Changing an antibody Fv against thioredoxin

Target, thioredoxin from Pseudonocardiaceae: MRTLTDETFTEGVRSGAVLVEFTASWCPPCRMIEPVLAELDRELAAVDFAKIDTDANPRTARDLGVMGMPTLQLYQDGELRAQIVGARPKQQLLAWLEAHL

Starting antibody Fv: VH: QVQLVESGGGVVRPGRSLRLSCAASGFSISKYPMNWVRQAPGKGLEWVAYIVGPNSFKYYRDSVKGRFTISRDDSKNTLYLQMNSLRTEDTAVYYCARAREEEEDGKPYFHGMDVWGLGTTVTVSS VL: DIVMTQSPLSLSVTPGEPASISCRSSQSLLLPDGKNYLDWYLQKPGHSPQLLIYLGSNRASGVPDRFSGSGSGTEYTLKISRVEAEDVGVYYCMQNLDNIFTFGQGTKLEIK

This is the structural model for those sequences.
């Protein structure tokens, strides 16, 4: 998974389907789903997976109104299409992605 | 030495407000997730609210959402609970508690509550 | 919300005898990292709660080794191998799986 920052976020989601995980080290469910997202990233060529650490990059989460961790946001050509708050099992994440691609 | 001391409890009528304070010493509250936990007379523990991260992400039990606000002032090293529209079922001893820190791969992880204050009593009665 | 159910709600033990307290959750607290997000707390009479066991089975600092936690998924047990007078109080399990935490209703331990 590639890493986004406050400075690279807008360009990082501008093209194609991009799934962004908003994460932090204080968030055990965030840490636990990252290996699952890494698996999906390898399995799903149509979706680019990225993460942004909200402690190191507080502006993006604040500006987008992210209120809880983890948050997964699916972008299509720079536009937010769908969002999940909270950790989900791999199969549920896959079904959600397929429903919105 | 690490310590938490609550204050601001009292006796109030339903519909009124109180602000609880939790003064921290021996550590910086900006570095730890912080909790409020309450205990009604003769009853068990009930988690109320949680604040975490530099963006101050906030979580509440459903029964207090919209009425209570957790906050902190890092310059005063103090945690707050603003309690509005108080109800008789809010009567309890209120504790503040610090999340337990554990380090993994050079990054801090937090879970549970390893430092607790002494509590402050809130009584809501007509 | 995840419901936590403890049993028994009250326990009377002769000093030196073992004690066992059960905690059941309404959904699994075991996550893909292999950890069980379940704590145990003790509240001694007239005192604030204190952490005993974290992540299902780990003793907190300063907790005697006569305390042990076990279980996985939806069922957890706190055991005291030999109860001492200082162990009197109310024991709570708590789930910390997500950012909305819930306690069990508590188990009061008394000495006969």
């Amino acid at each position: 998974m590639r890493t986004l920052t406050d400075e690279t976020f807008t360009e990082g989601v501008r093209s194609g389907a991009v799934l962004v995980e908003f994460t932090a080290s204080w968030c055990p469910p965030c840490r636990m789903i990252e290996p699952v997202l890494a698996e999906l990233d390898r399995e799903l060529a149509a979706v680019d997976f990225a993460k942004i650490d909200t402690d190191a990059n507080p502006r993006t989460a604040r500006d987008l109104g992210v209120m809880g961790m983890p948050t997964l946001q699916l972008y299509q050509d720079g536009e937010l299409r769908a969002q999940i708050v909270g950790a989900r099992p791999k199969q549920q994440l896959l079904a959600w992605l397929e429903a919105h691609l | 030495q690490v310590q938490l001391v609550e204050s601001g409890g009292g006796v109030v009528r339903p519909g009124r407000s109180l602000r609880l304070s939790c003064a921290a010493s021996g550590f910086s509250i900006s570095k730890y997730p912080m909790n409020w936990v309450r205990q009604a007379p003769g009853k068990g523990l009930e988690w109320v609210a949680y604040i975490v991260g530099p963006n101050s992400f906030k979580y509440y039990r459903d029964s207090v959402k919209g009425r209570f606000t957790i906050s902190r002032d890092d310059s005063k090293n103090t945690l707050y609970l603003q309690m509005n529209s108080l109800r008789t079922e809010d009567t309890a001893v209120y504790y503040c508690a610090r999340a337990r820190e554990e380090e993994e791969d050079g990054k801090p992880y937090f879970h549970g509550m390893d430092v607790w204050g002494l509590g402050t009593t809130v009584t809501v009665s007509s | 919300d995840i419901v936590m159910t403890q049993s028994p709600l009250s326990l009377s033990v002769t000093p030196g005898e073992p004690a066992s307290i059960s905690c059941r959750s309404s959904q699994s607290l075991l996550l893909p990292d292999g950890k069980n997000y379940l704590d145990w707390y003790l509240q001694k009479p007239g005192h604030s709660p204190q952490l005993l066991i974290y992540l299902g089975s780990n003793r907190a600092s300063g907790v005697p080794d006569r305390f042990s936690g076990s279980g996985s998924g939806t069922e957890y047990t706190l055991k005291i191998s030999r109860v001492e007078a200082e162990d009197v109080g109310v024991y709570y399990c708590m789930q910390n799986l997500d950012n909305i935490f819930t306690f069990g209703q508590g188990t009061k331990l008394e000495i006969k």

The site centers on the target's Trp26, a helix bearing Pro28, Pro29, Arg31 and Met32, a patch around Pro58, and the loop from Val66 to Met69. Binder residues carry H: or L: for the heavy or light chain, and target residues have no prefix. Numbering is sequential along each chain. All structures and binding outcomes here are computed predictions, not observations. Each trial is compared with the baseline, the best design so far.

Trial 1. Should H:Glu103Tyr go into the affinity-maturation round?

Result: Yes; it is predicted to boost binding, and it joins the baseline. Neither glutamate nor tyrosine at this CDR-H3 position touches the target consistently, so the contacts do not explain the gain.

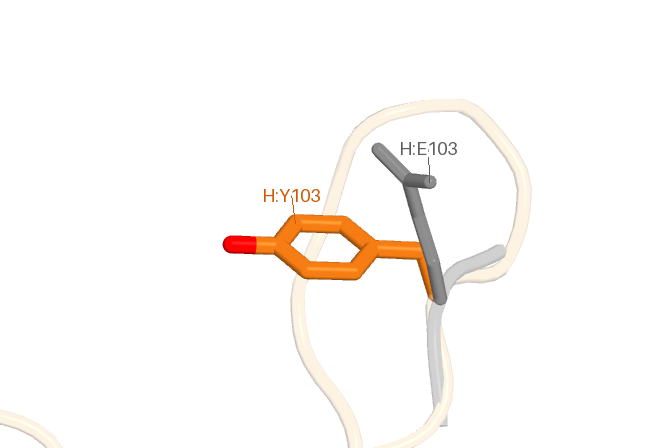
H:Glu103Tyr, with the old side chain gray and the new one orange; target residues, blue in close-ups, are too distant to appear here. These views use one predicted model apiece and draw its polar contacts as dashes; the text counts only contacts that most of the models share.

Trial 2. Would L:Pro32Leu make the binder better?

Result: Probably not; predicted binding is far worse. The CDR-L1 proline rests against Met32 and Pro35, whereas the leucine variant cannot be placed reliably on the target. Leucine is also nonpolar, so what is missed may be proline's compact ring and its restraint on the loop.

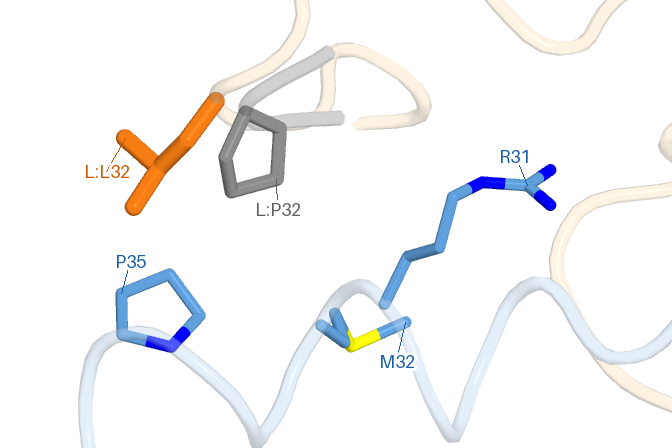
L:Pro32Leu beside target Arg31, Met32 and Pro35.

Trial 3. Is the binder worse than the baseline after L:Asn99Arg?

Result: Yes, it is predicted to bind far worse. This CDR-L3 asparagine lies against Pro29, and with arginine the binding arrangement becomes uncertain. A long, charged side chain may fit poorly beside that nonpolar ring.

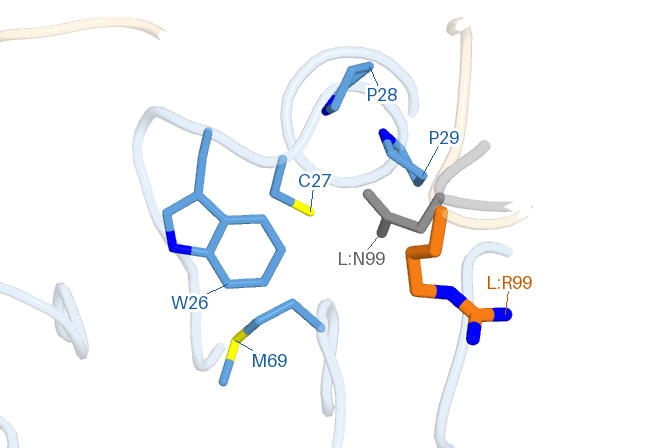
L:Asn99Arg overlaid on the baseline complex, near target Trp26, Pro29 and Met69.

Trial 4. Will the target be bound less tightly after H:Val52Met?

Result: Yes, much less tightly, by prediction. The valine, in CDR-H2, sits against Trp26, while methionine yields no dependable complex. The longer chain may crowd a space that suits a short, branched one.

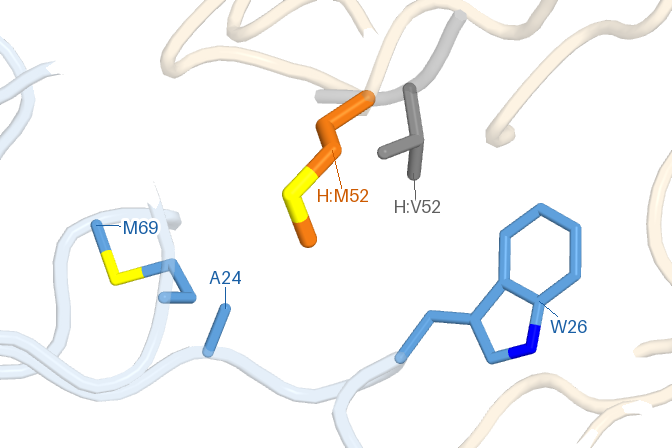
H:Val52Met with target Ala24, Trp26 and Met69.

Trial 5. Would the binder bind better or worse after H:Val52Thr?

Result: Far worse, as modelled. Threonine has nearly valine's shape but puts a hydroxyl in place of a methyl, and again no reliable arrangement emerges. Taken with methionine, this suggests that the contact with Trp26 depends on both small size and nonpolar character.

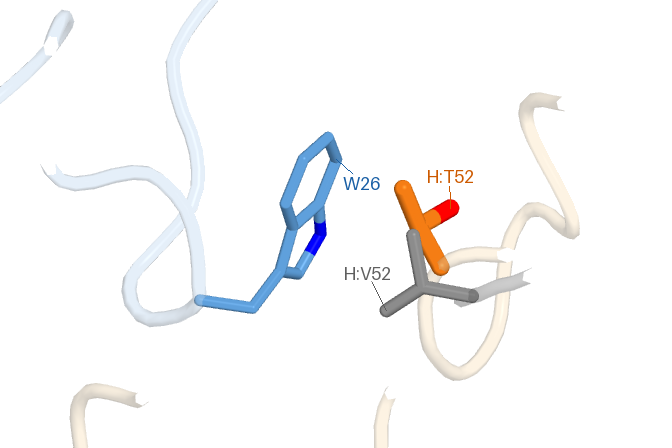
H:Val52Thr next to target Trp26.

Trial 6. Should H:Asn55Trp go into the affinity-maturation round?

Result: No; it is predicted to undermine binding severely. The CDR-H2 asparagine touches Pro58 and hydrogen-bonds to its backbone. A bulky indole probably cannot reproduce that geometry, though the variant's placement is too uncertain to show what it does instead.

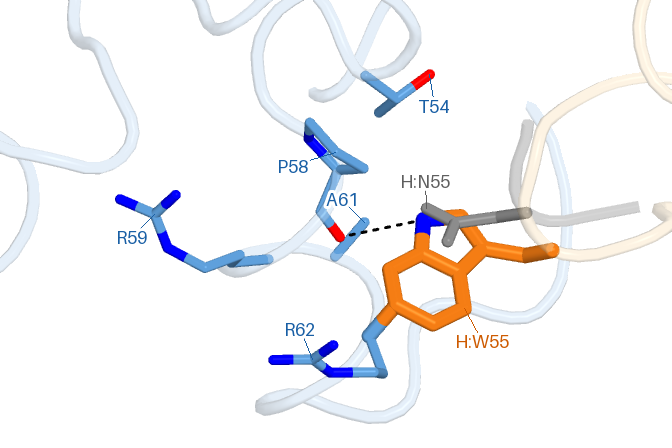
H:Asn55Trp among target Thr54, Pro58, Ala61 and Arg62.

Trial 7. Would L:Asn99Leu make the binder better?

Result: Probably not; it looks far worse in the prediction. Asparagine's contact with Pro29 gives way to a poorly defined complex. Leucine is uncharged and similar in size to asparagine, so length and charge cannot be the whole problem here. The amide itself may matter.

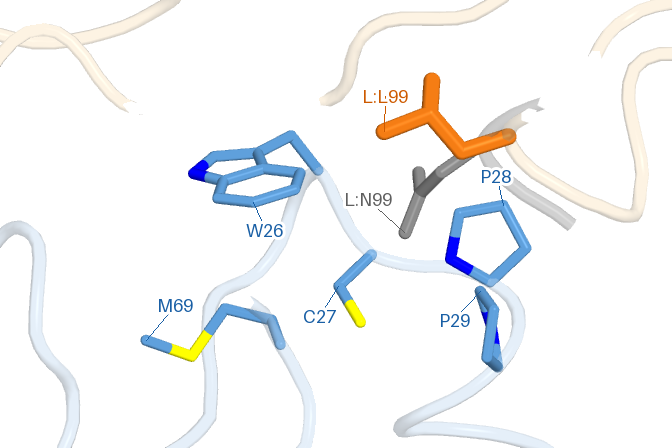
L:Asn99Leu overlaid on the baseline complex, near target Trp26, Pro29 and Met69.

Trial 8. Is the binder worse than the baseline after H:Pro33Met?

Result: No, it is predicted to bind better, and the change is carried forward with H:Glu103Tyr. Neither residue at this CDR-H1 position keeps hold of the target, but H:Lys107 gains a contact with Ser25 and a salt bridge to Asp53. The benefit may be indirect, through a shift in CDR-H3.

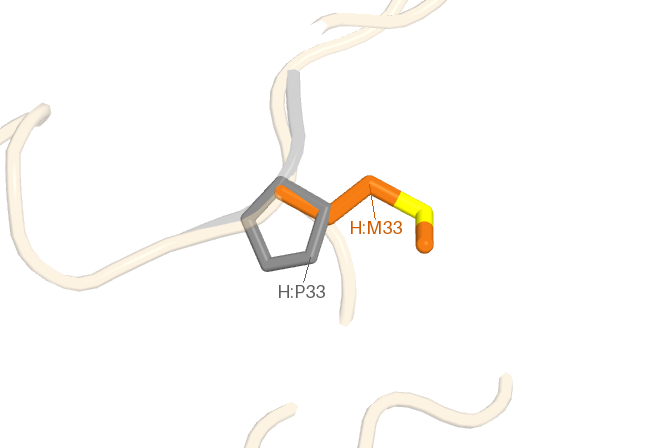
H:Pro33Met, with no target residue near enough to draw.

Trial 9. Will the target be bound less tightly after H:Phe57Tyr?

Result: No, about equally tight binding is expected, and the baseline keeps phenylalanine. Either CDR-H2 ring meets Trp26, Thr54, Met67 and Met69. Tyrosine gives up Val66 and Gly68, while H:Asn55 gains a hydrogen bond to Arg62, so losses and gains may cancel.

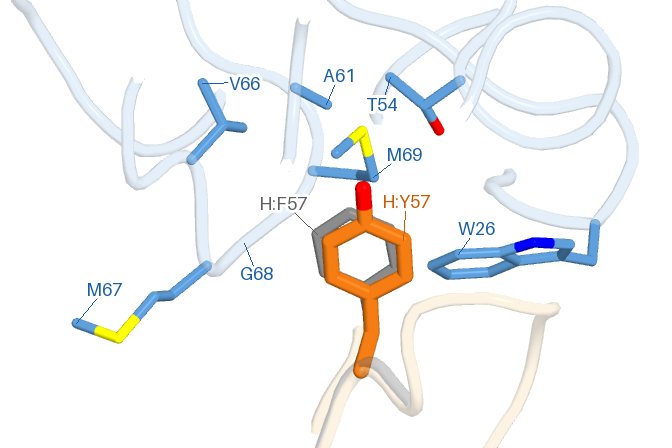
H:Phe57Tyr with target Trp26, Thr54 and Val66 through Met69.

Trial 10. Would the binder, now carrying H:Pro33Met, bind better or worse after H:Asn55Trp?

Result: Worse, according to the prediction. This time tryptophan finds a place against Ala61 and Arg62 and hydrogen-bonds to the Val66 backbone. These interactions apparently do not repay the loss of asparagine's contact and hydrogen bond with Pro58.

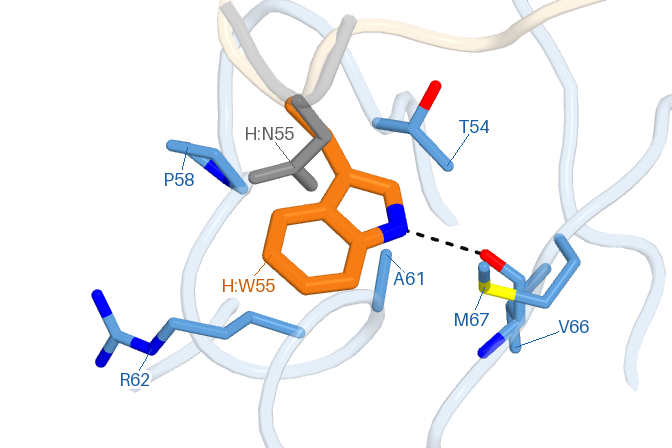
H:Asn55Trp near target Pro58, Ala61, Arg62 and Val66.

Trial 11. Should L:Tyr37Ala go into the affinity-maturation round?

Result: No; it is expected to weaken binding. The CDR-L1 tyrosine leans on Pro28 and hydrogen-bonds to Arg31, and alanine reaches neither. L:Leu31 also loses Pro28 and Met32, and L:Asp33 stops packing against Arg31, although L:Pro32 picks up Arg31 and Met32. The tyrosine ring may help position the whole loop.

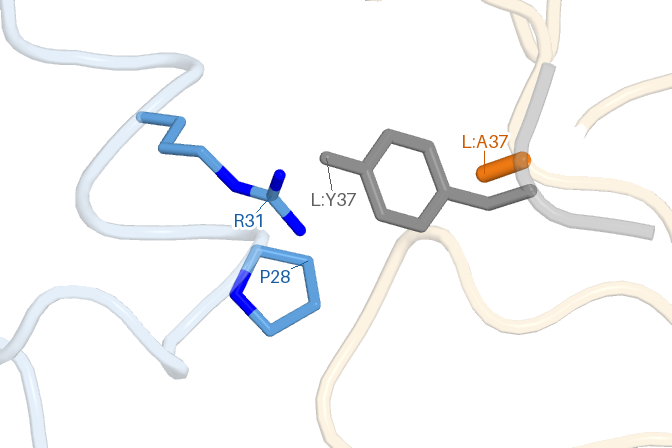
L:Tyr37Ala beside target Pro28 and Arg31.

Trial 12. Would L:Leu31Met make the binder better?

Result: Probably not; computed binding is worse. Methionine keeps this CDR-L1 leucine's contacts with Pro28 and Met32 and adds Arg31, which now packs against L:Tyr37 instead of L:Asp33. Despite its longer reach, the flexible chain may fit the helix less snugly.

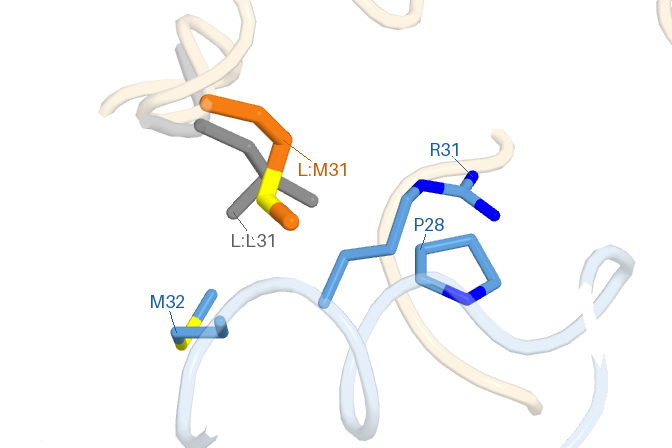
L:Leu31Met with target Pro28, Arg31 and Met32.

Trial 13. Is the binder worse than the baseline after L:Leu31Phe?

Result: Yes, its modelled binding is far worse. Phenylalanine touches Arg31 in place of Pro28 and Met32. Packing is also lost between L:Tyr37 and Pro28, L:Asp33 and Arg31, and H:Tyr59 and Trp26. The rigid ring seems too bulky, disturbing both chains' contacts.

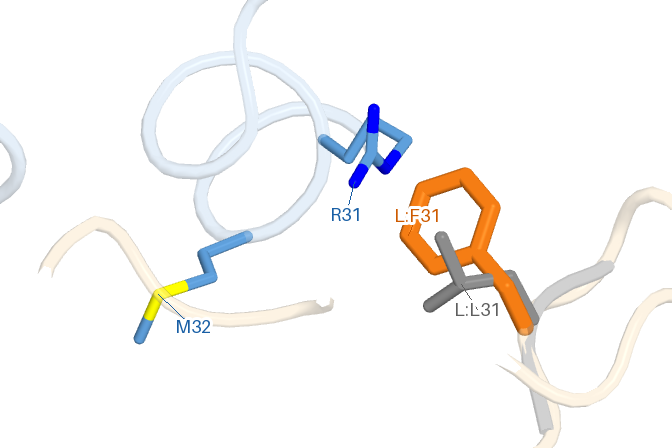
L:Leu31Phe near target Arg31 and Met32.

Trial 14. Will the target be bound less tightly after L:Asn99Trp?

Result: Yes, weaker binding is predicted. In this baseline the asparagine touches Pro29 and hydrogen-bonds to the Met69 backbone. Tryptophan does both and also reaches Gly86, so the contacts do not account for the decline. A preference for a small amide would fit arginine, leucine and tryptophan alike.

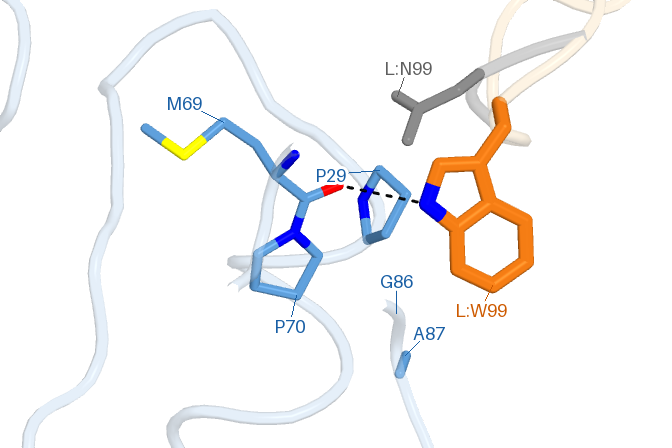
L:Asn99Trp among target Pro29, Met69 and Gly86.

Trial 15. Would the binder bind better or worse after H:Tyr109Glu?

Result: Better, as computed, and the change enters the baseline. The CDR-H3 tyrosine lies against Ser25 and Arg31, whereas glutamate only grazes Ser25. L:Asp33 also loses its packing and salt bridge with Arg31. These losses do not explain an improvement. Negative charge near Arg31 may help, although the glutamate shows no salt bridge of its own.

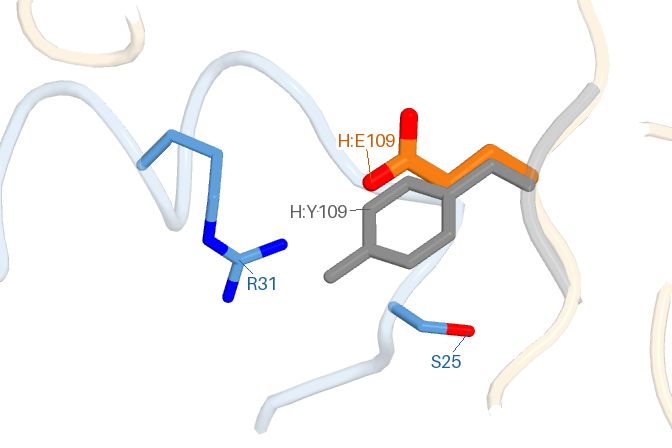
H:Tyr109Glu beside target Ser25 and Arg31.

Trial 16. Should H:Glu109Leu go into the affinity-maturation round?

Result: No; it is predicted to undermine binding, so glutamate stays. Leucine makes fuller contact with Ser25, and L:Asp33 regains its packing and salt bridge with Arg31. Since glutamate outperforms both tyrosine and leucine, charge or polarity may count for more than packing here.

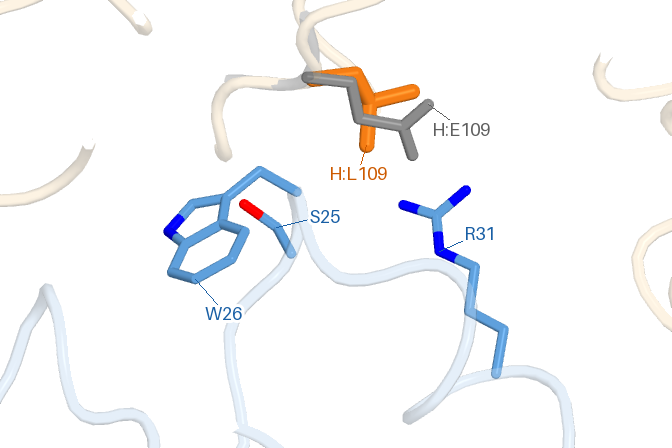
H:Glu109Leu with target Ser25, Trp26 and Arg31.

The best design overall is H:Pro33Met + H:Glu103Tyr + H:Tyr109Glu. It is predicted to bind far better than the starting Fv, and its interface is modelled with confidence.

Final design: VH: QVQLVESGGGVVRPGRSLRLSCAASGFSISKYMMNWVRQAPGKGLEWVAYIVGPNSFKYYRDSVKGRFTISRDDSKNTLYLQMNSLRTEDTAVYYCARAREEYEDGKPEFHGMDVWGLGTTVTVSS VL: DIVMTQSPLSLSVTPGEPASISCRSSQSLLLPDGKNYLDWYLQKPGHSPQLLIYLGSNRASGVPDRFSGSGSGTEYTLKISRVEAEDVGVYYCMQNLDNIFTFGQGTKLEIK

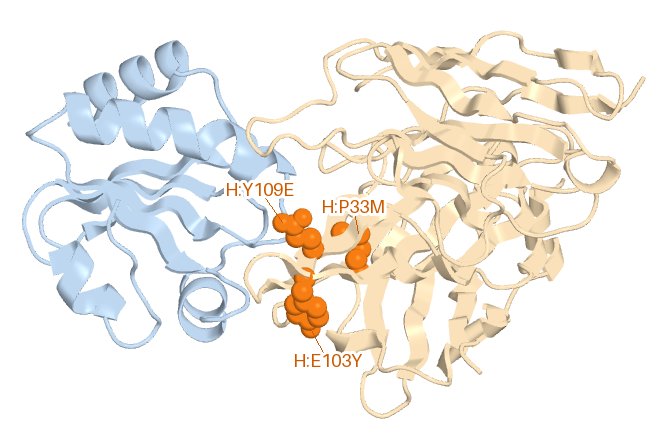
The whole final complex, with the target pale blue, the binder pale orange and the side chains that differ from the start as orange spheres.

The predictions favor a binder that surrounds Trp26 with a small nonpolar side chain at H:Val52 and aromatic rings at H:Phe57 and H:Phe110, with tyrosine about as good as H:Phe57. Along the target helix, they favor branched, nonpolar L:Leu31 against Pro28 and Met32, rigid L:Pro32 against Pro35, and aromatic L:Tyr37 against Pro28. The target's exposed backbone suits small amides, with H:Asn55 bonding to Pro58 and L:Asn99 to Met69. H:Tyr59 also bonds to the Met69 backbone, H:Pro108 bonds through its own backbone to Ser25, and H:Lys107 pairs with Asp53, though these and H:Phe110 are untested by substitution.

The predicted gains lie at or beyond the edge of the interface, with H:Met33, H:Tyr103 and H:Glu109. The predictions argue against enlarging the close-fitting residues, adding polarity at H:Val52, replacing the amides or L:Pro32, and trimming L:Tyr37. They also caution against choosing a side chain simply because it touches more of the target.